The target is the Rieske iron-sulfur subunit of the cytochrome bc1 complex from Propionibacteriaceae.

Target sequence: MPYDRRTLLFTTSLAVAAVGLSSCRASGPTEPDPSAEALSMPLAEVPVGGGVILTDDPYVVTQPTAGEVKAFSNVCTHQHCPLSRVDGSEIICDCHGSRFSITDGSVTNGPARDPLPSYPARVEGDTVHVN

Starting binder: DLNYYYNLLENYLKKGKISKKRYEQYYKLMDYSAEMMIKQGYSKKDIYDWFDKVMKTVKQRFGQ

Predicted complex (target, then binder):
Amino acid sequence: MPYDRRTLLFTTSLAVAAVGLSSCRASGPTEPDPSAEALSMPLAEVPVGGGVILTDDPYVVTQPTAGEVKAFSNVCTHQHCPLSRVDGSEIICDCHGSRFSITDGSVTNGPARDPLPSYPARVEGDTVHVN
Amino acid sequence: DLNYYYNLLENYLKKGKISKKRYEQYYKLMDYSAEMMIKQGYSKKDIYDWFDKVMKTVKQRFGQ
């Protein structure tokens, strides 16, 4: 049942977060991954309340609220299709209809089950820095 | 007023400093972002400040 899977995913996410006092603090998305690309782009080219899928870099960059940026993999977690576009607050994969939140990359519509991998993103002046 | 900013962007198109495709991209970005910031409860000043950043970026990339 779609509701049961969504409820289970939220429950599982909360349980995983609760486990990690000693280990989860150490390495979250705040540290750059040395094997992933670094990126800079103008903040003003990311829609507020939306985002942009990059073609030359492996990222989707979102701005859920003004001045708050997020970055995710631009590859769908279902079958590794390229993500297609951002439509409102959702990131869309046209291959099988999976959708993901611009806020945290979580699945908002299946068949994908796993959230998009996230990367460190920050705003410095008028520039977004990813990874 | 927000029309001030749309007129600034249109002037870049009229002067040939940006393509029609790029004008439409910035126009849609500004229009959508303003709509979302209104829905999120941002003040008119916050929206103007964001539009200032957009036009600063346009000026830096295509100005002269």

Every structure and every effect on binding described here is a computer prediction, not a measurement.

Trial 1 makes the swaps L29->M and Q40->N in the binder's second helix. L29 rests against the target's E45 and P47, and Q40 hydrogen-bonds to the backbone of target P64. With both introduced, the predicted verdict for binding is severe impairment. The variant finds no reliable placement, and the starting design remains the running best. Methionine is more flexible than leucine, and asparagine may be too short to reach P64, so either could be responsible.

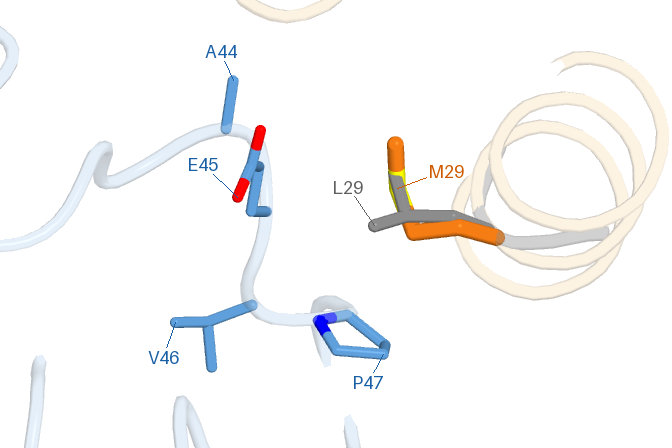
L29->M overlaid on the earlier pose near target E45 and P47, with the old side chain gray, the new one orange and target residues blue. The close-ups each come from a single predicted structure, whose polar contacts are dashed; some don't hold up in repeat predictions, and the text doesn't count them.

Trial 2 pairs L29->H with V54->T, in the third helix, where the valine touches target A44. Predicted affinity for the target: much worsened. No dependable complex forms. Both swaps put polar groups where plain hydrocarbon met the target, which probably makes these spots costlier to bury.

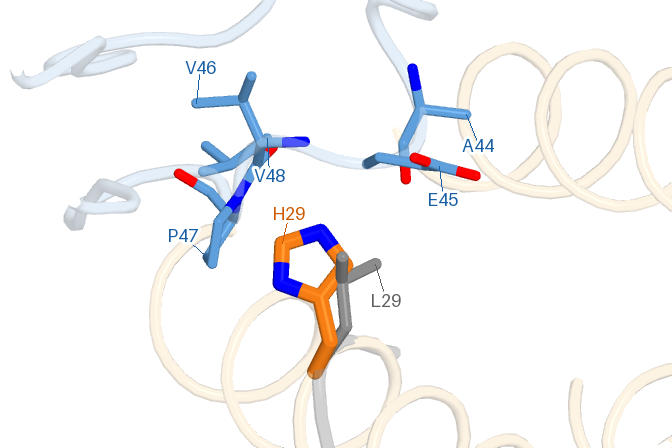
L29->H overlaid on the earlier pose near target E45, V46 and P47.

Trial 3 tries L29->I with S33->Y. Besides L29's contacts with target E45 and P47, this involves a serine that touches target V48 and hydrogen-bonds to its backbone. Introducing the pair sharply decreases predicted affinity, and the binder's position becomes uncertain. Tyrosine probably cannot fit where a small serine meets the backbone, though isoleucine's different branching may also matter.

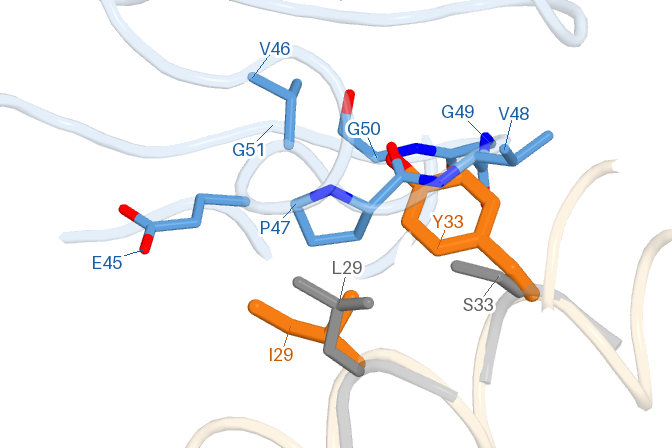
S33->Y and L29->I overlaid on the earlier pose beside target residues E45 to G51.

Trial 4 replaces two second-helix tyrosines, Y26->E and Y32->K. Y26 hydrogen-bonds to target E45, while Y32 lies over target P47 and G49 and bonds to the G49 backbone. The swaps likely make a far looser binder than the running best, with no trustworthy pose. Glutamate would face another negative charge, and lysine lacks a flat ring to lay against proline and glycine.

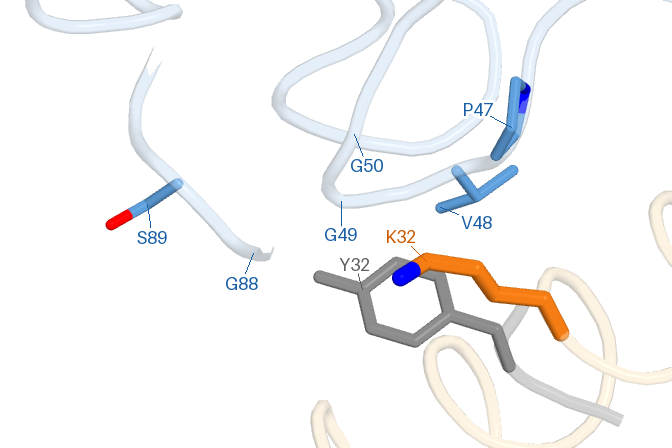
Y32->K near target P47, G49 and G88.

Trial 5 makes K53->F and R61->K in the third helix. K53 forms a salt bridge with target D126, and R61 forms one with target E45. Due to these swaps, the predicted interaction is reinforced, and both enter the running best. F53 lies against target L43, A44 and D126, and K61 keeps the bridge to E45. The binder's T57 gains contact with A44, while its K56 loses a bridge to D126. Covering the nonpolar L43 and A44 plausibly outweighs exposed charge pairs, though the two swaps are not tested apart.

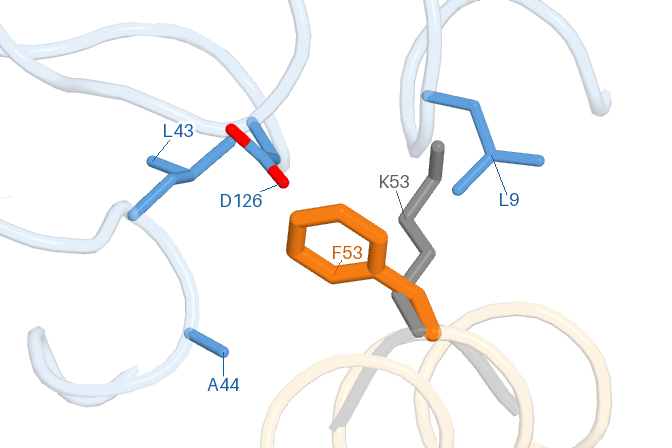
K53->F near target L43, A44 and D126, with the old binder overlaid on the new pose.

Trial 6 combines Y42->W and W50->L. The binder's Y42, in a loop, touches target A66 and bonds to its backbone. W50, in the third helix, spans target L43, A44, V48 and Q63. If these swaps are introduced, binding is expected to suffer badly. No convincing placement emerges. Leucine probably cannot cover the broad patch under W50, and the bulkier loop residue may add to the trouble.

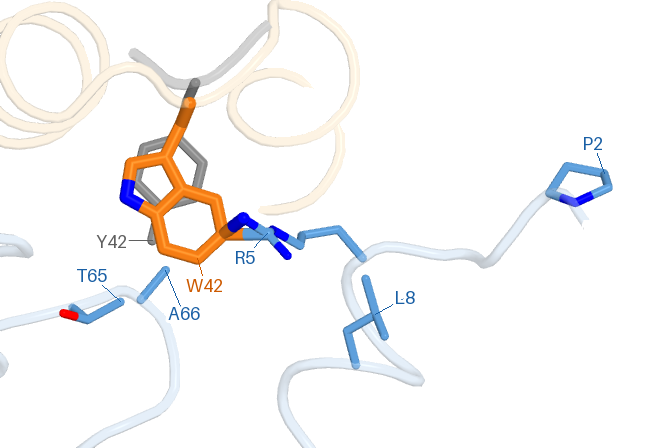
Y42->W near target T65 and A66.

Trial 7 introduces Y26->R and Q60->R. Y26 leans on target E45 and hydrogen-bonds to it, while Q60, in the third helix, only grazes target D126. Modelled affinity: greatly worsened. The binder has no settled position. Arginines beside acidic residues look attractive, so charge alone does not explain this; losing the ring at 26 may be part of it.

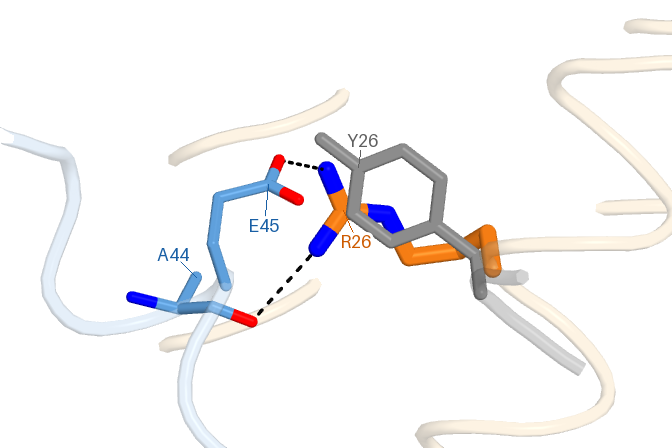
Y26->R near target A44 and E45.

Trial 8 makes N11->K, at a first-helix position with no lasting target contact, and Y26->F, which removes the hydroxyl bonded to target E45. Introducing them increases predicted affinity, and both are carried forward. K11 stays clear of the target, and F26 still rests on E45. The binder's Q25 now hydrogen-bonds to E45, while K61 leaves E45 to bridge with target D126 and touch target P42. The ring seems to matter more than its hydroxyl, since a neighbor can satisfy the glutamate, but an indirect effect of K11 cannot be excluded.

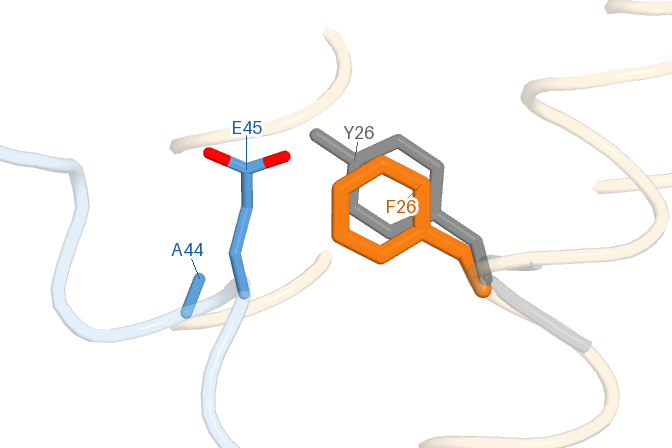
Y26->F near target A44 and E45.

Trial 9 brings Q25->N, M37->W and K61->N. Q25 bonds to target E45, M37 in the second helix touches target V48, and K61 meets target P42 and D126. Together the swaps likely give a much looser binder, and the complex cannot be placed with confidence. The asparagines may fall short of their acidic partners, and tryptophan may crowd V48.

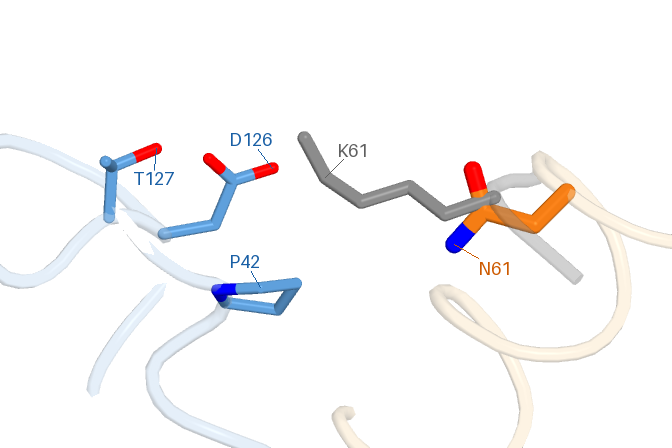
K61->N overlaid on the earlier pose near target P42, D126 and T127.

Trial 10 pairs W50->I with F62->Y. W50 covers target L43 and V48, and F62, late in the third helix, touches target P42 and E45. Due to this pair, the predicted interaction is badly undermined, leaving no credible pose. As in trial 6, a smaller aliphatic side chain replaces the tryptophan, which points toward a need for its large ring, although the added hydroxyl at 62 could contribute.

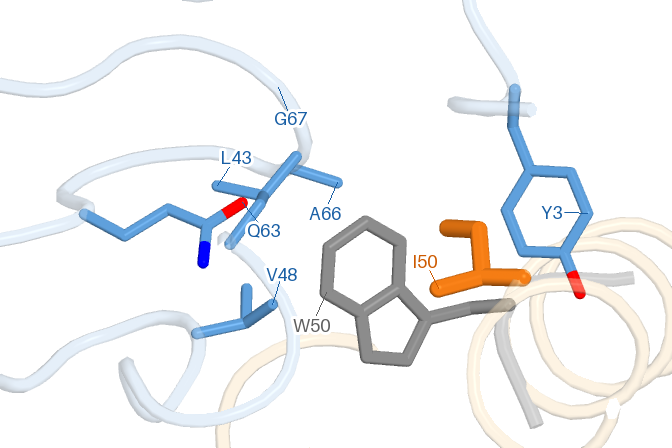
W50->I overlaid on the earlier pose near target L43, V48 and Q63.

Trial 11 makes R22->E and F26->Y in the second helix. R22 forms a salt bridge with target E45, the residue F26 rests on. With these introduced, the computed verdict is a large impairment. E22 loses steady contact and the binder shifts. Y26 and K61 both engage E45, but Q25 lets go of it, L29 leaves target V46, and Y32 leaves target G88. Reversing the charge beside E45 is the likelier cause, since tyrosine at 26 served in earlier designs.

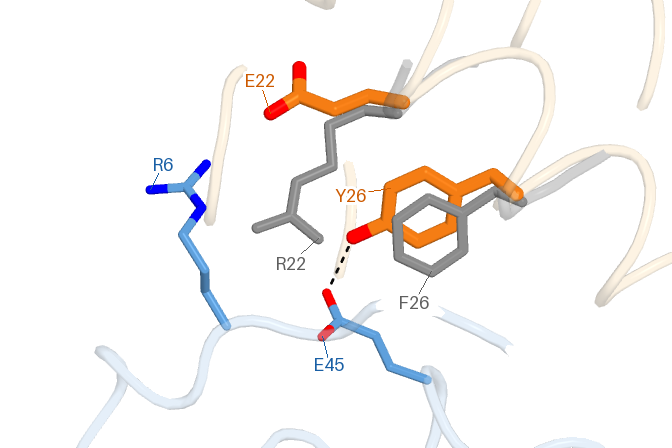
F26->Y and R22->E near target R6 and E45, with the old binder overlaid on the new pose.

Trial 12 tries F26->Y, at the ring touching target E45, with Y42->K, at the loop residue bound to target A66. Predicted affinity: worsened. Y26 bonds to E45, and K42 makes no lasting contact. Q25 again loses its bond to E45, Y32 leaves target G88, and K61 loses its bridge to target D126. The hydroxyl may compete with Q25 for the glutamate, though its effect cannot be separated from the loop swap.

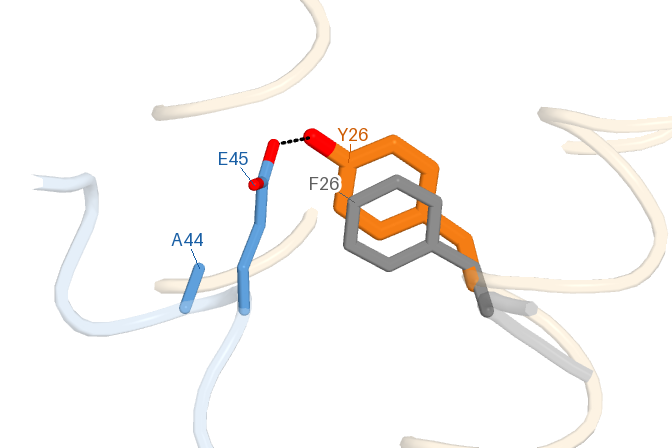
F26->Y near target A44 and E45.

Trial 13 introduces L29->P and F62->N. L29 spans target E45, V46 and P47, and F62 touches target P42 and E45. The pair greatly decreases expected affinity. P29 reaches only P47, N62 loses steady contact, and the binder shifts, breaking the hydrogen bonds from Q25 to E45 and from Y32 to target G49. Proline probably distorts the helix, and both swaps remove nonpolar surface.

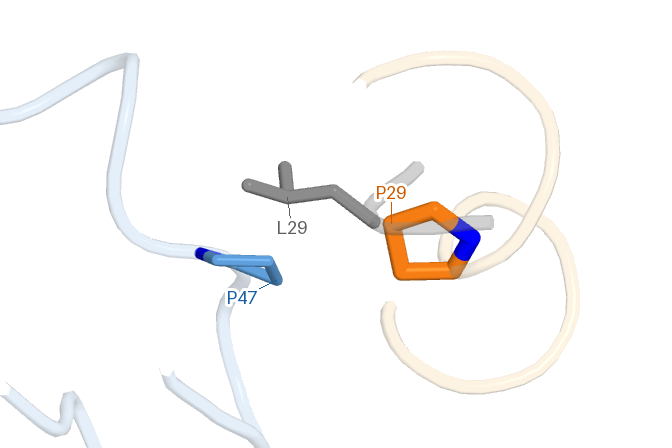
L29->P near target P47, with the old binder overlaid on the new pose.

Trial 14 makes E24->D, Y42->D and I47->L. Of the three old residues, only the loop's Y42 holds steady contact, with target A66. These swaps likely make a tighter binder, and all three join the running best. D24 and L47 stay off the target, and D42 only brushes target V48. The binder shifts, so that M36 reaches target G88 and S89 and W50 gains target A44, while Y32 gives up target G49. The A66 contact thus appears dispensable. The gain may come from the new seating, which cannot be assigned to any one swap.

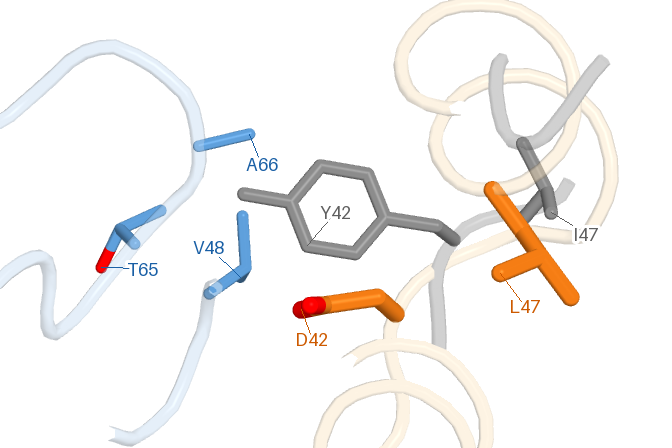
Y42->D and I47->L near target V48, T65 and A66.

Trial 15 combines Q25->Y and L29->V. Q25 hydrogen-bonds to target E45, and L29 covers target E45, V46 and P47. Due to these swaps, the modelled interaction is undermined. Y25 touches E45 and bonds to its backbone, but V29 reaches only P47, and M36 loses target S89. Valine seems too short to do leucine's job.

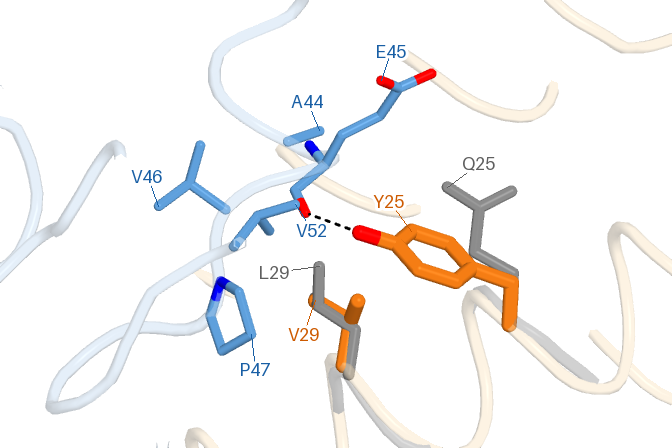
L29->V and Q25->Y near target E45, V46 and P47.

Trial 16 makes S33->A and W50->F. S33 touches target V48 and bonds to its backbone, and W50 spans target L43, A44, V48 and Q63. If both are introduced, the forecast for binding is severe impairment, with no reliable pose. Alanine cannot make serine's side-chain hydrogen bond, and phenylalanine covers less than tryptophan, so even these modest changes may loosen the hold on V48.

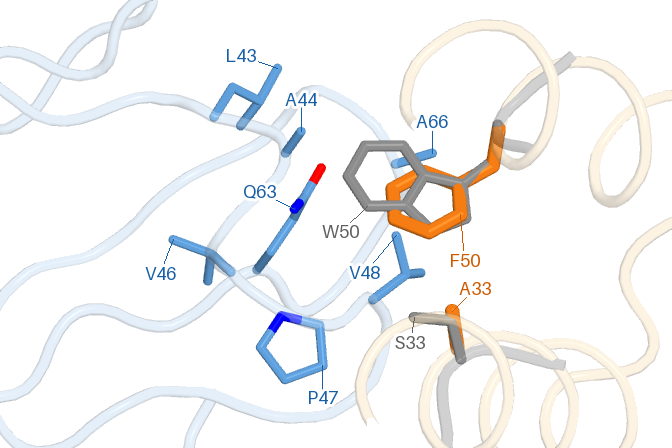
W50->F and S33->A overlaid on the earlier pose near target L43, A44, V48 and Q63.

Trial 17 pairs Q25->R with F53->Y. Q25 bonds to target E45, and F53 lies against target L43, A44 and D126. Computed affinity: much worsened. R25 forms a salt bridge with E45, and Y53 keeps the ring's contacts while adding a hydrogen bond to D126. However, L29 loses target V46, and K61 loses both target P42 and D126. The new polar pairs may displace existing ones, but the contacts do not fully explain so large a drop.

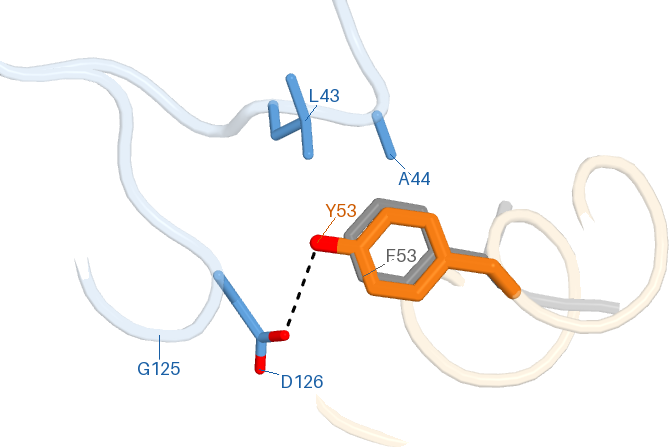
F53->Y near target L43, A44 and D126.

The best design overall comes from trial 14 and is predicted to bind far better than the start. It carries N11->K, E24->D, Y26->F, Y42->D, I47->L, K53->F and R61->K.

Final binder: DLNYYYNLLEKYLKKGKISKKRYDQFYKLMDYSAEMMIKQGDSKKDLYDWFDFVMKTVKQKFGQ

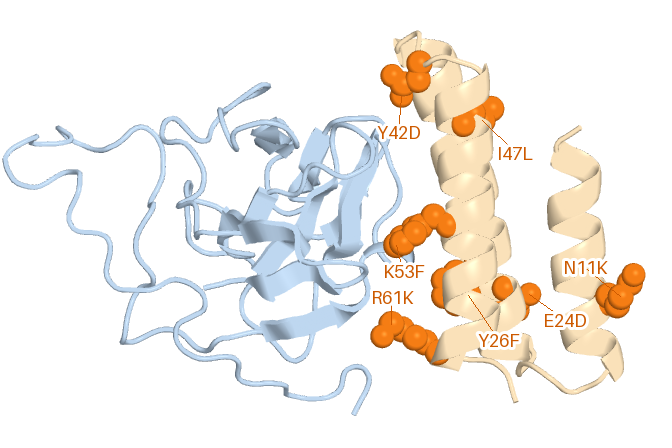
The whole final complex, with the target pale blue, the binder pale orange and side chains that differ from the start as orange spheres.

The predictions favor a binder whose second and third helices cover the target's stretch from P42 to G50 with well-fitted, mostly nonpolar side chains. On the binder, that means leucine at 29 across E45 to P47, tryptophan at 50 over L43, A44, V48 and Q63, and phenylalanines at 26, 53 and 62. The binder's Y32, M36 and M37 extend this cover from target P47 toward G88 and S89. Its small S33, along with Y32 and Q40, supplies hydrogen bonds to the target's backbone. The target's acidic residues are met by binder R22 and Q25 at E45, and by K61 at D126.

The predictions argue against shrinking W50, replacing L29 or S33, placing acidic side chains near target E45, and adding hydroxyls or arginines merely to gain a polar contact. Every trial changes several residues at once, so these preferences are inferences, best supported at binder positions 29 and 50, where every replacement tried accompanies weaker predicted binding.